This site asks an antibody to cover a chemically mixed surface, where aromatic and aliphatic side chains lie beside charged ones and loops expose their backbone. Burying the greasy parts must not leave the polar groups without partners. The target is a papain-like C1A peptidase domain from a flowering plant.

Target sequence: MVPKNDEEALLKAAANQPVSVALEGTGRDFQLYSGGVFTGDCGNSLTHAATIVGYGTSEEGLNYWLIKNSWGETWGENGYMRIQRNVETQGGLCGIAMKASYPIA

Starting antibody Fv: VH: EVKLVESGGGLVKPGGSLKLSCAASGFTLHLRLLSWVRQTADKRLEWVASIITENDLHYSGSVKGRFTISRDIARNILYLQMSSLRSEDTAMYYCARLRFFDEKTAYWGQGTLVTVSA VL: DVVVTQTPLSLPVSLGDQASISCRSSQSLVNGNGIDFLEWYLQKPGQSPKLLIYKVSNRASGVPDRFSGSGSGTDFTLKISRVEAEDLGVYYCFQTTYRPYTFGGGTKLEIK

Predicted starting complex, target first:
Amino acid sequence: MVPKNDEEALLKAAANQPVSVALEGTGRDFQLYSGGVFTGDCGNSLTHAATIVGYGTSEEGLNYWLIKNSWGETWGENGYMRIQRNVETQGGLCGIAMKASYPIA
Amino acid sequence: EVKLVESGGGLVKPGGSLKLSCAASGFTLHLRLLSWVRQTADKRLEWVASIITENDLHYSGSVKGRFTISRDIARNILYLQMSSLRSEDTAMYYCARLRFFDEKTAYWGQGTLVTVSA
Amino acid sequence: DVVVTQTPLSLPVSLGDQASISCRSSQSLVNGNGIDFLEWYLQKPGQSPKLLIYKVSNRASGVPDRFSGSGSGTDFTLKISRVEAEDLGVYYCFQTTYRPYTFGGGTKLEIK
């Protein structure tokens, strides 16, 4: 279990293993994602499952989560999407920090 | 400077095994589209395998079940474990960081030759 | 598997000529976000392949602007506006929309 609405805790969890998350994937900006780091409009109606598989900072200086979404290998870039990390919104962009979990060994 | 250096190629009999290594410098392996690509004597290129994370490994149909891609993050080395080798696996094997997301180029090593012959 | 077919197999040119290489895919390379993941590589003799163009028309770092890519879906073209001696070698197109990723058979650019 990852503390809710805490992107710092989510980052610590993602540094050690993949993290299951839920996010809002129904918005127009999200559906029109064409690459790079997603920074578009997004709410927090958790409609889609994804897995955080890493994080980093882009060449342009944007912090991101690297996610593997449930839409298959031909969506995004090789089945992956980068979504902005450390936004002002408490639950993270698209609610990514609202419902995060990973198996405890 | 990004650099990839393959090693471990050689002559092996059909049915044998061989492990290739790729030492990377100038970048870390984490979250890259790391791949093996081979080139046969007729100059055809064939993608062999890719790894993004330890939970996301992909293989061409011709090698699936016989080859295993892996990496050692701490040592910055990419591997290809080859088993049940066949004559058609004879090729120059390149280690590559293929273009991914906002990357504006790709990097390939100089290759290591694998010859499978009775 | 997606088959990518290049034409011509051999392209003799004089230095300074324009060159055009065609790449045709057995199915559309447009992914779920409307992006074609089609790349072009050049392999000079004795060297590994070097990326020239990615996502159809974007020049890779350090690639001169005499190289341009175009096309969409199933038909793609690489153009060299003025061939120089350093451009000689074998050109490959490469698709990564679908796994397995597949290369074209190559086009050898050589002097007449």
């Amino acid at each position: 279990m990852v503390p809710k609405n805490d992107e710092e805790a989510l980052l610590k969890a993602a540094a050690n293993q993949p993290v299951s998350v839920a996010l809002e994937g129904t918005g127009r900006d999200f559906q029109l994602y064409s690459g790079g780091v997603f920074t578009g409009d997004c709410g927090n109606s958790l409609t889609h499952a994804a897995t955080i598989v890493g994080y980093g900072t882009s060449e342009e200086g944007l912090n991101y989560w690297l996610i593997k979404n449930s839409w298959g290998e031909t969506w995004g870039e090789n089945g992956y999407m980068r979504i902005q990390r450390n936004v002002e919104t408490q639950g993270g962009l698209c609610g990514i920090a609202m419902k995060a979990s990973y198996p405890i060994a | 400077e990004v650099k990839l250096v393959e090693s471990g190629g050689g002559l092996v009999k059909p049915g044998g095994s061989l492990k290739l290594s790729c030492a990377a410098s100038g970048f870390t392996l984490h979250l890259r589209l790391l791949s093996w690509v081979r080139q046969t004597a007729d100059k055809r290129l064939e993608w062999v395998a890719s790894i993004i994370t330890e939970n996301d490994l992909h293989y061409s149909g011709s090698v699936k079940g016989r080859f295993t891609i892996s990496r050692d993050i701490a040592r910055n080395i990419l591997y290809l474990q080859m088993s049940s080798l066949r004559s058609e696996d004879t090729a120059m094997y390149y280690c590559a960081r293929l273009r991914f997301f906002d990357e504006k180029t790709a990097y390939w090593g100089q290759g290591t030759l694998v010859t499978v012959s009775a | 598997d997606v088959v990518v077919t290049q034409t011509p197999l051999s392209l003799p040119v004089s230095l300074g000529d324009q060159a055009s290489i065609s790449c045709r895919s057995s199915q559309s390379l447009v992914n779920g976000n409307g992006i074609d993941f089609l790349e072009w590589y050049l392999q000079k003799p004795g060297q590994s392949p070097k990326l020239l163009i990615y996502k159809v028309s974007n020049r890779a770092s350090g690639v001169p602007d005499r190289f341009s890519g175009s096309g969409s879906g199933t038909d793609f073209t690489l153009k060299i506006s003025r061939v120089e001696a350093e451009d000689l070698g074998v050109y490959y197109c490469f698709q990564t929309t679908y796994r397995p990723y597949t290369f074209g058979g190559g086009t050898k650019l050589e002097i007449k």

HC and LC mark the antibody's heavy and light chains, and numbering runs sequentially along each chain. Every structure and every effect on binding here is computed from a model of the interface, not measured. Each step is compared with the reference, the best design up to that point.

Q: LC Asn31, in CDR-L1, touches target Thr74 and hydrogen-bonds to the Gly76 backbone. LC Arg99, in CDR-L3, forms a salt bridge with target Glu73 and hydrogen-bonds to the Asn78 backbone. What happens with tyrosine in place of each?

A: Predicted binding is greatly reduced, and the model cannot place the antibody reliably. Lost polar contacts may be responsible, but neither substitution can be singled out.

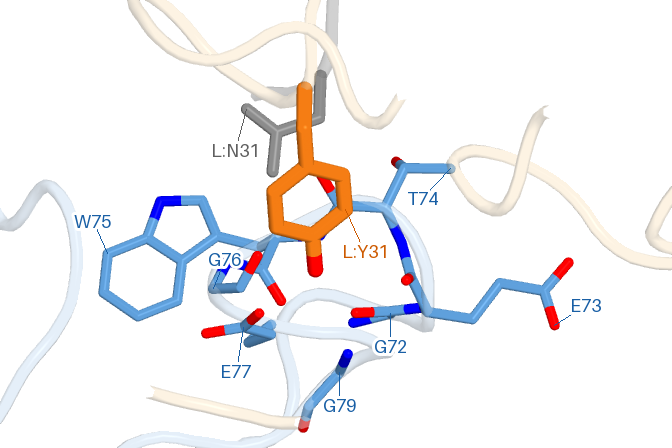
Tyrosine (orange) in place of LC Asn31 (gray), overlaid on the earlier pose near target Thr74 and Gly76 (blue). In every panel, a dashed line is a polar contact in that particular model; the text goes by what most predictions agree on, which may be fewer bonds.

Q: HC Thr53, in CDR-H2, rests against target Val53. How does serine fare in its place?

A: It is predicted to be deleterious, and the pose becomes uncertain. Serine lacks threonine's methyl group, which probably supplies a small hydrophobic contact with the valine.

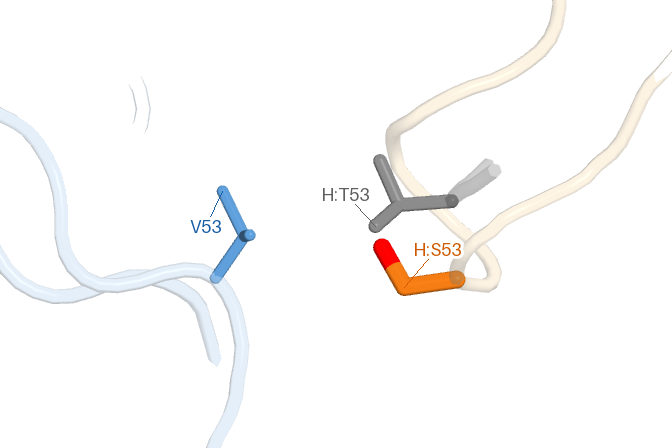
Serine in place of HC Thr53, beside target Val53.

Q: LC Phe37, in CDR-L1, lies against target Glu77. What does aspartate do in its place?

A: Predicted binding is sharply reduced, with no dependable pose. A charged group may be costly in this spot, where it would also face another carboxylate.

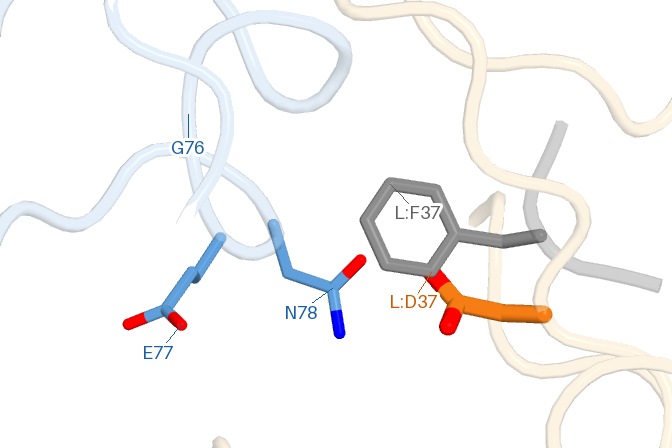
Aspartate in place of LC Phe37, near target Gly76, Glu77 and Asn78.

Q: What about serine in place of LC Arg99, the partner of target Glu73 and the Asn78 backbone?

A: This is predicted to be strongly deleterious, and no trustworthy pose emerges. Serine presumably lacks both the reach and the charge to engage the glutamate.

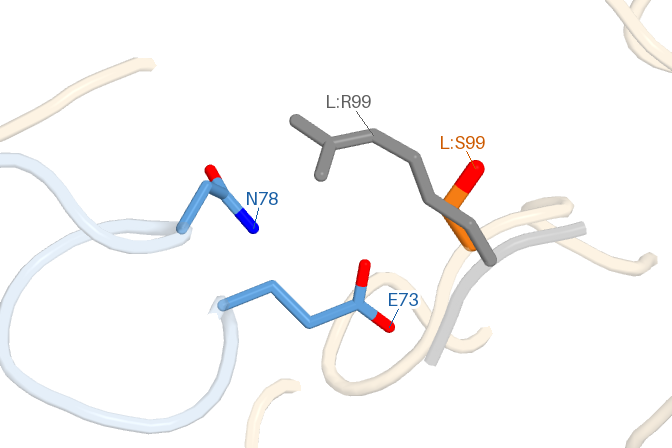
Serine in place of LC Arg99, with target Glu73 and Asn78.

Q: And lysine in place of LC Phe37, whose ring meets target Glu77?

A: Predicted binding is greatly reduced, and the placement is unresolved. Although lysine could complement the glutamate, HC Arg99 and LC Lys55 already do so. The position seems to tolerate neither sign of charge.

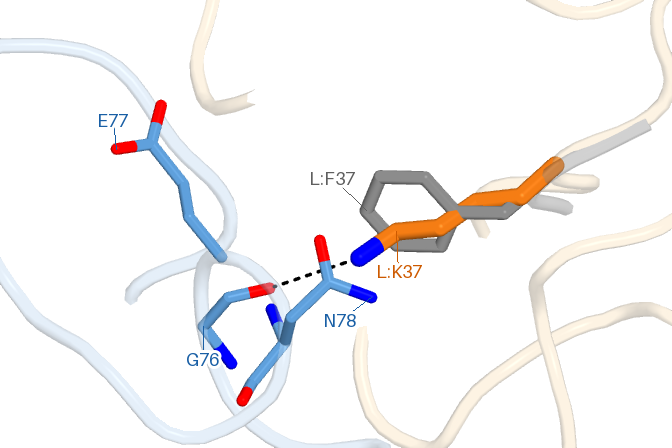
Lysine in place of LC Phe37, near target Gly76, Glu77 and Asn78.

Q: LC Tyr101, in CDR-L3, only grazes target Asn78. What follows from phenylalanine in its place?

A: Predicted binding is improved, and this design becomes the reference. The ring now settles against Asn78, although LC Lys55 loses its salt bridge to target Glu77. Removing the hydroxyl may let the ring approach without burying a polar group.

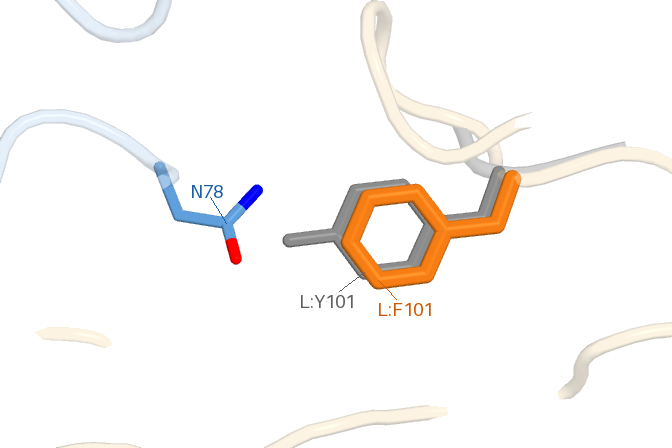
Phenylalanine in place of LC Tyr101, beside target Asn78.

Q: LC Arg99 still lies along target Glu73 and pairs with its charge. How does tyrosine in its place fare as a single substitution?

A: It is predicted to be deleterious. The ring touches Glu73 but cannot form the salt bridge. HC His58 gains a hydrogen bond to that glutamate and LC Lys55 regains target Glu77, while acidic HC Asp56 ends up close to Glu73. Contact alone apparently cannot replace the positive charge.

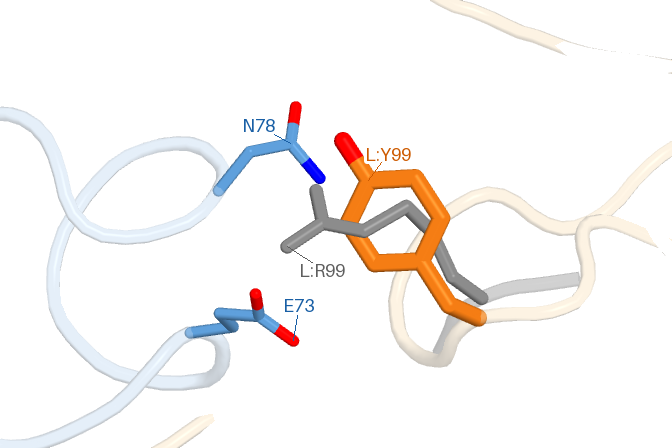
Tyrosine in place of LC Arg99, with target Glu73 and Asn78.

Q: HC Phe100, in CDR-H3, contacts target Glu77 and Tyr80. What does tryptophan do in its place?

A: The substitution is predicted to be beneficial and is carried forward. Tryptophan lies against target Leu66 and Tyr80 and hydrogen-bonds to Asn78 and the Glu77 backbone. Elsewhere, HC Asp102 meets target Gly36, while LC Asn33 and LC Lys55 gain hydrogen bonds to the backbones of target Gln31 and Ser34, respectively. A larger ring with an NH donor plausibly suits this partly greasy, partly polar patch.

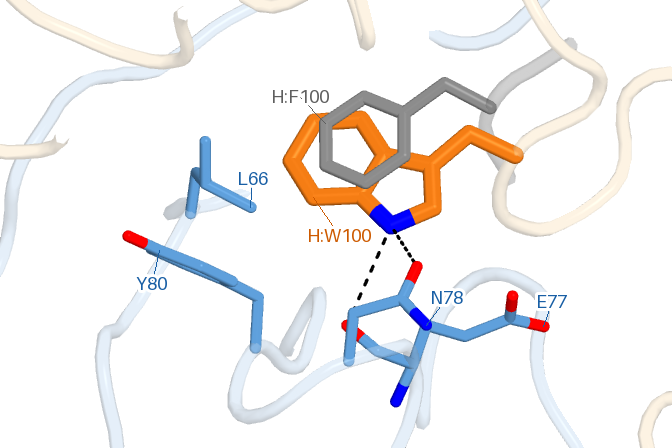
Tryptophan in place of HC Phe100, among target Leu66, Glu77, Asn78 and Tyr80.

Q: LC Phe101 leans on target Asn78. What happens with glutamate in its place?

A: Predicted binding is greatly reduced. The glutamate makes no lasting contact with the target, and it probably brings an unpaired charge to a spot better served by a nonpolar ring.

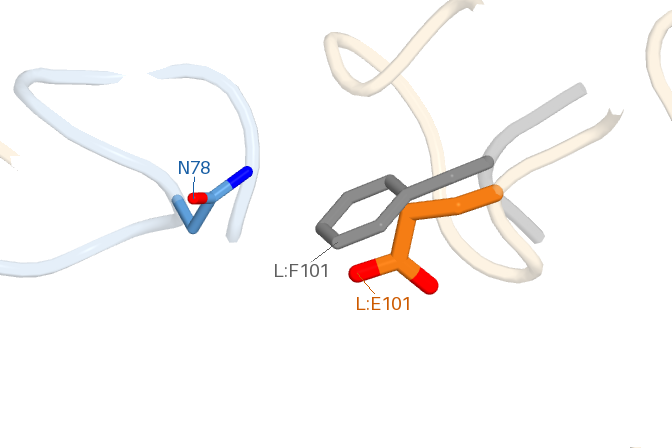
Glutamate in place of LC Phe101, near target Asn78.

Q: HC Leu31, in CDR-H1, covers target Gly54, Tyr55 and Leu66, and LC Phe101 contacts target Asn78. What about glycine in place of the leucine and histidine in place of the phenylalanine?

A: Together they are predicted to be deleterious. Glycine merely brushes target Tyr64, Leu66 and Arg82, and histidine hardly reaches Asn78. HC Glu103 gains a salt bridge to Arg82, while LC Arg99 fits less closely against target Glu73. Looser packing at either substituted position could explain the result.

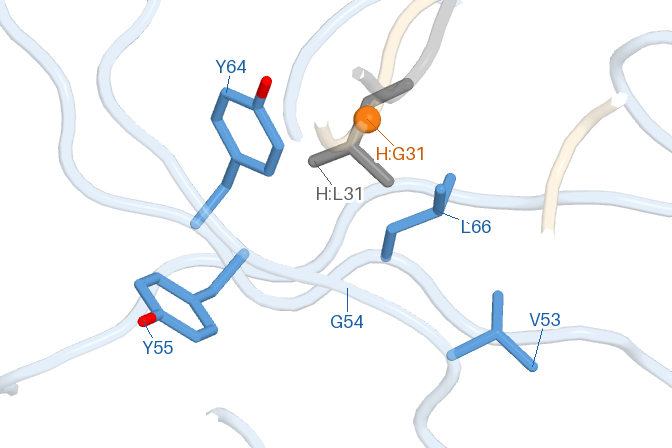
Glycine in place of HC Leu31, near target Gly54, Tyr55 and Leu66.

Q: HC Asp102, in CDR-H3, touches target Gly36 and pairs with Arg82, though it is close to Glu60. LC Asn33, in CDR-L1, hydrogen-bonds to the backbones of target Gln31 and Gly76 and contacts Tyr33 and Trp75. What follows from proline in place of the aspartate and isoleucine in place of the asparagine?

A: Predicted binding is sharply reduced, leaving no reliable pose. Both substitutions remove polar side chains, and proline may distort its loop, so the cause could be either or both.

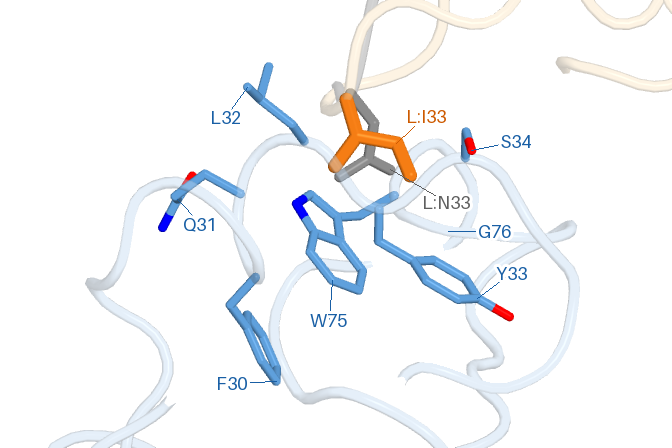
Isoleucine in place of LC Asn33, overlaid on the earlier pose near target Gln31, Tyr33, Trp75 and Gly76.

Q: LC Lys55, in CDR-L2, now forms a salt bridge with target Glu77 and hydrogen-bonds to the Ser34 backbone. How does tyrosine fare in its place?

A: It is predicted to be deleterious. Only a hydrogen bond to Glu77 remains, and a neutral hydroxyl is probably a poor exchange for a charged group that reaches both partners.

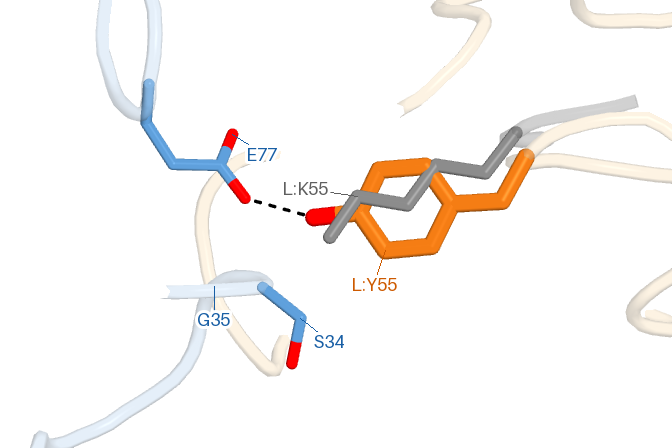
Tyrosine in place of LC Lys55, with target Ser34, Gly35 and Glu77.

Q: HC His58, in CDR-H2, has no consistent target contact, and LC Gly32, in CDR-L1, shares a backbone hydrogen bond with target Thr74. What happens with arginine in place of the histidine and methionine in place of the glycine?

A: Predicted binding is improved, and both substitutions join the reference. Arginine lies along target Glu73, forms a salt bridge with it and hydrogen-bonds to the Asn78 backbone. Methionine keeps the backbone bond and adds contact with target Thr74 and Trp75. Meanwhile, HC Trp100 leaves target Leu66, and LC Arg99 retains only its salt bridge. The added charge pairing, the added nonpolar contact or both may account for the gain.

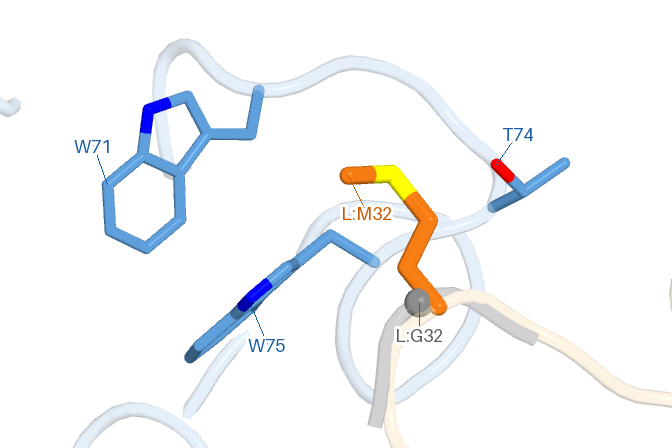
Methionine in place of LC Gly32, near target Trp71, Thr74 and Trp75.

Q: HC Asp56, in CDR-H2, pairs with target Lys68 and both touches and hydrogen-bonds to Tyr80. LC Phe101 now only skims target Asn78. What about tyrosine in place of the aspartate and serine in place of the phenylalanine?

A: The pair is predicted to be strongly deleterious, and the pose is uncertain. Losing the salt bridge is a plausible cause, but so is losing the ring.

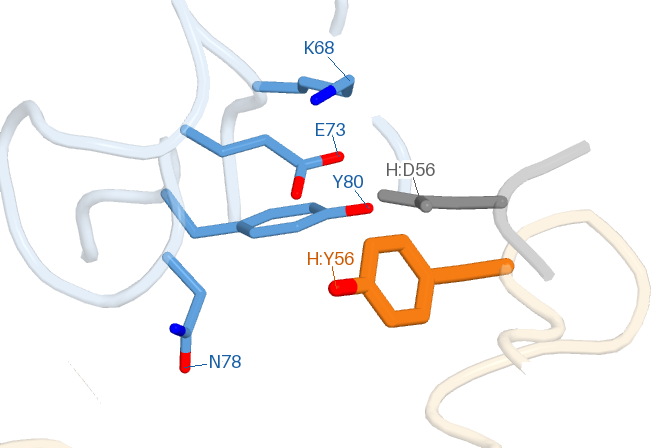
Tyrosine in place of HC Asp56, near target Lys68, Glu73, Asn78 and Tyr80.

Q: LC Asn33 bonds to the backbones of target Gln31 and Gly76, and LC Tyr98, in CDR-L3, rests against target Thr74. What follows from leucine in place of the asparagine and valine in place of the tyrosine?

A: Predicted binding is greatly reduced, with no settled placement. Like isoleucine, leucine cannot supply the amide's hydrogen bonds, though neither is tested alone and the smaller valine may contribute.

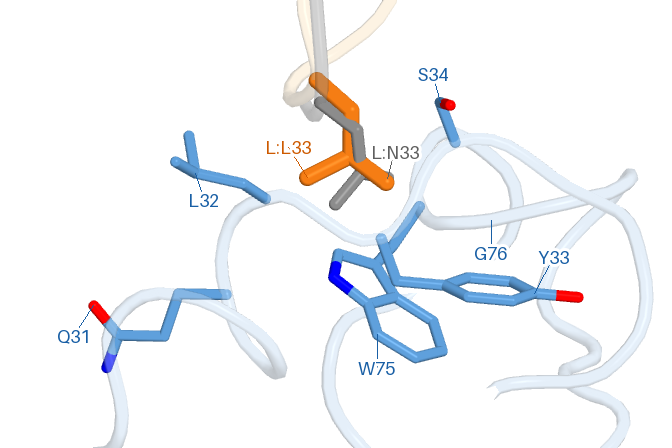
Leucine in place of LC Asn33, near target Gln31, Tyr33, Trp75 and Gly76.

Q: LC Phe37 still lies against target Glu77. What does serine do in its place?

A: The substitution is predicted to be about neutral, and the reference keeps phenylalanine. Serine makes no persistent target contact, and HC Arg99 loses its salt bridge to Glu77, so the contacts do not explain this tolerance. Aspartate and lysine may have suffered more from their charge than from the missing ring, though they were tried in an earlier reference.

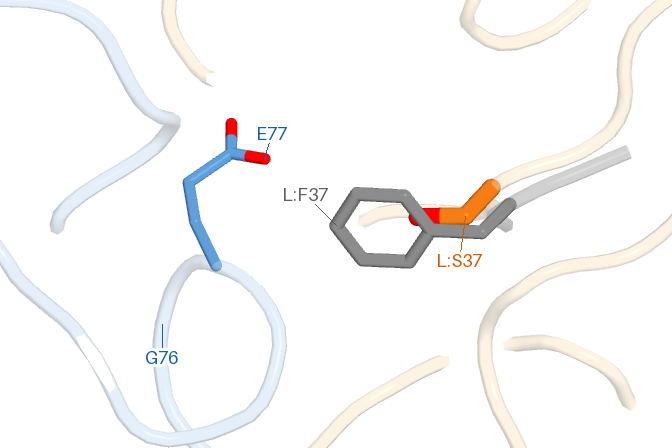
Serine in place of LC Phe37, near target Gly76 and Glu77.

Q: How does threonine fare in place of LC Lys55, which engages target Glu77 and the Ser34 backbone?

A: Predicted binding is reduced. Threonine has no stable target contact. HC Trp100 shifts from target Glu77 toward Leu66, HC Asp102 leaves target Gly36, and HC Arg32 no longer sits near the like charge of target Arg82. As with tyrosine, the loss of a long, positive side chain is the likely cost.

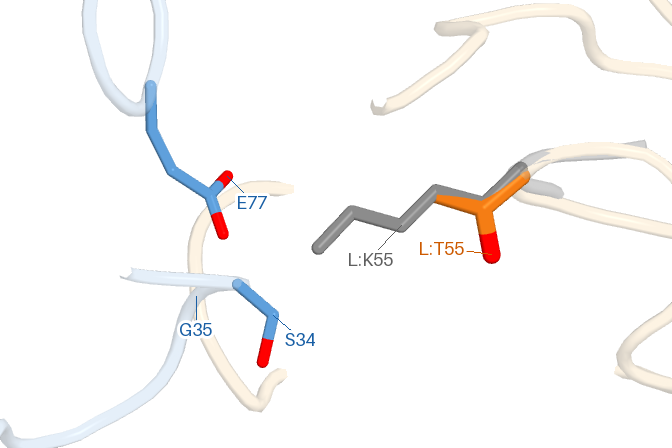
Threonine in place of LC Lys55, with target Ser34, Gly35 and Glu77.

The best design overall carries tryptophan in place of HC Phe100, arginine in place of HC His58, methionine in place of LC Gly32 and phenylalanine in place of LC Tyr101. Its predicted binding is greatly improved over the start, and its interface is modelled with confidence.

Final antibody Fv: VH: EVKLVESGGGLVKPGGSLKLSCAASGFTLHLRLLSWVRQTADKRLEWVASIITENDLRYSGSVKGRFTISRDIARNILYLQMSSLRSEDTAMYYCARLRWFDEKTAYWGQGTLVTVSA VL: DVVVTQTPLSLPVSLGDQASISCRSSQSLVNMNGIDFLEWYLQKPGQSPKLLIYKVSNRASGVPDRFSGSGSGTDFTLKISRVEAEDLGVYYCFQTTYRPFTFGGGTKLEIK

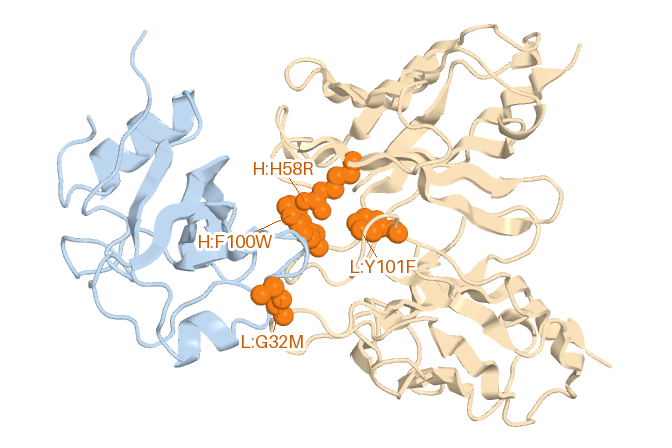
The final complex, with the target pale blue, the antibody pale orange and the substituted side chains as orange spheres.

The predictions favor positive side chains facing the target's acidic loop: LC Arg99 at Glu73 and LC Lys55 at Glu77, supported in the model by HC Arg58 and HC Arg99. They favor tryptophan at HC 100, beside HC Phe101 over target Tyr80, along with threonine at HC 53 and a nonpolar ring at LC 101. Evidence from paired substitutions is less direct, but supports HC Leu31 and LC Met32 for packing, HC Asp56 opposite target Lys68, and asparagines at LC 31 and 33 for bonding to the target's backbone. The predictions disfavor neutral replacements for LC Arg99 or LC Lys55, a carboxylate at LC 101, and either charge at LC 37, where small, neutral serine appears tolerable.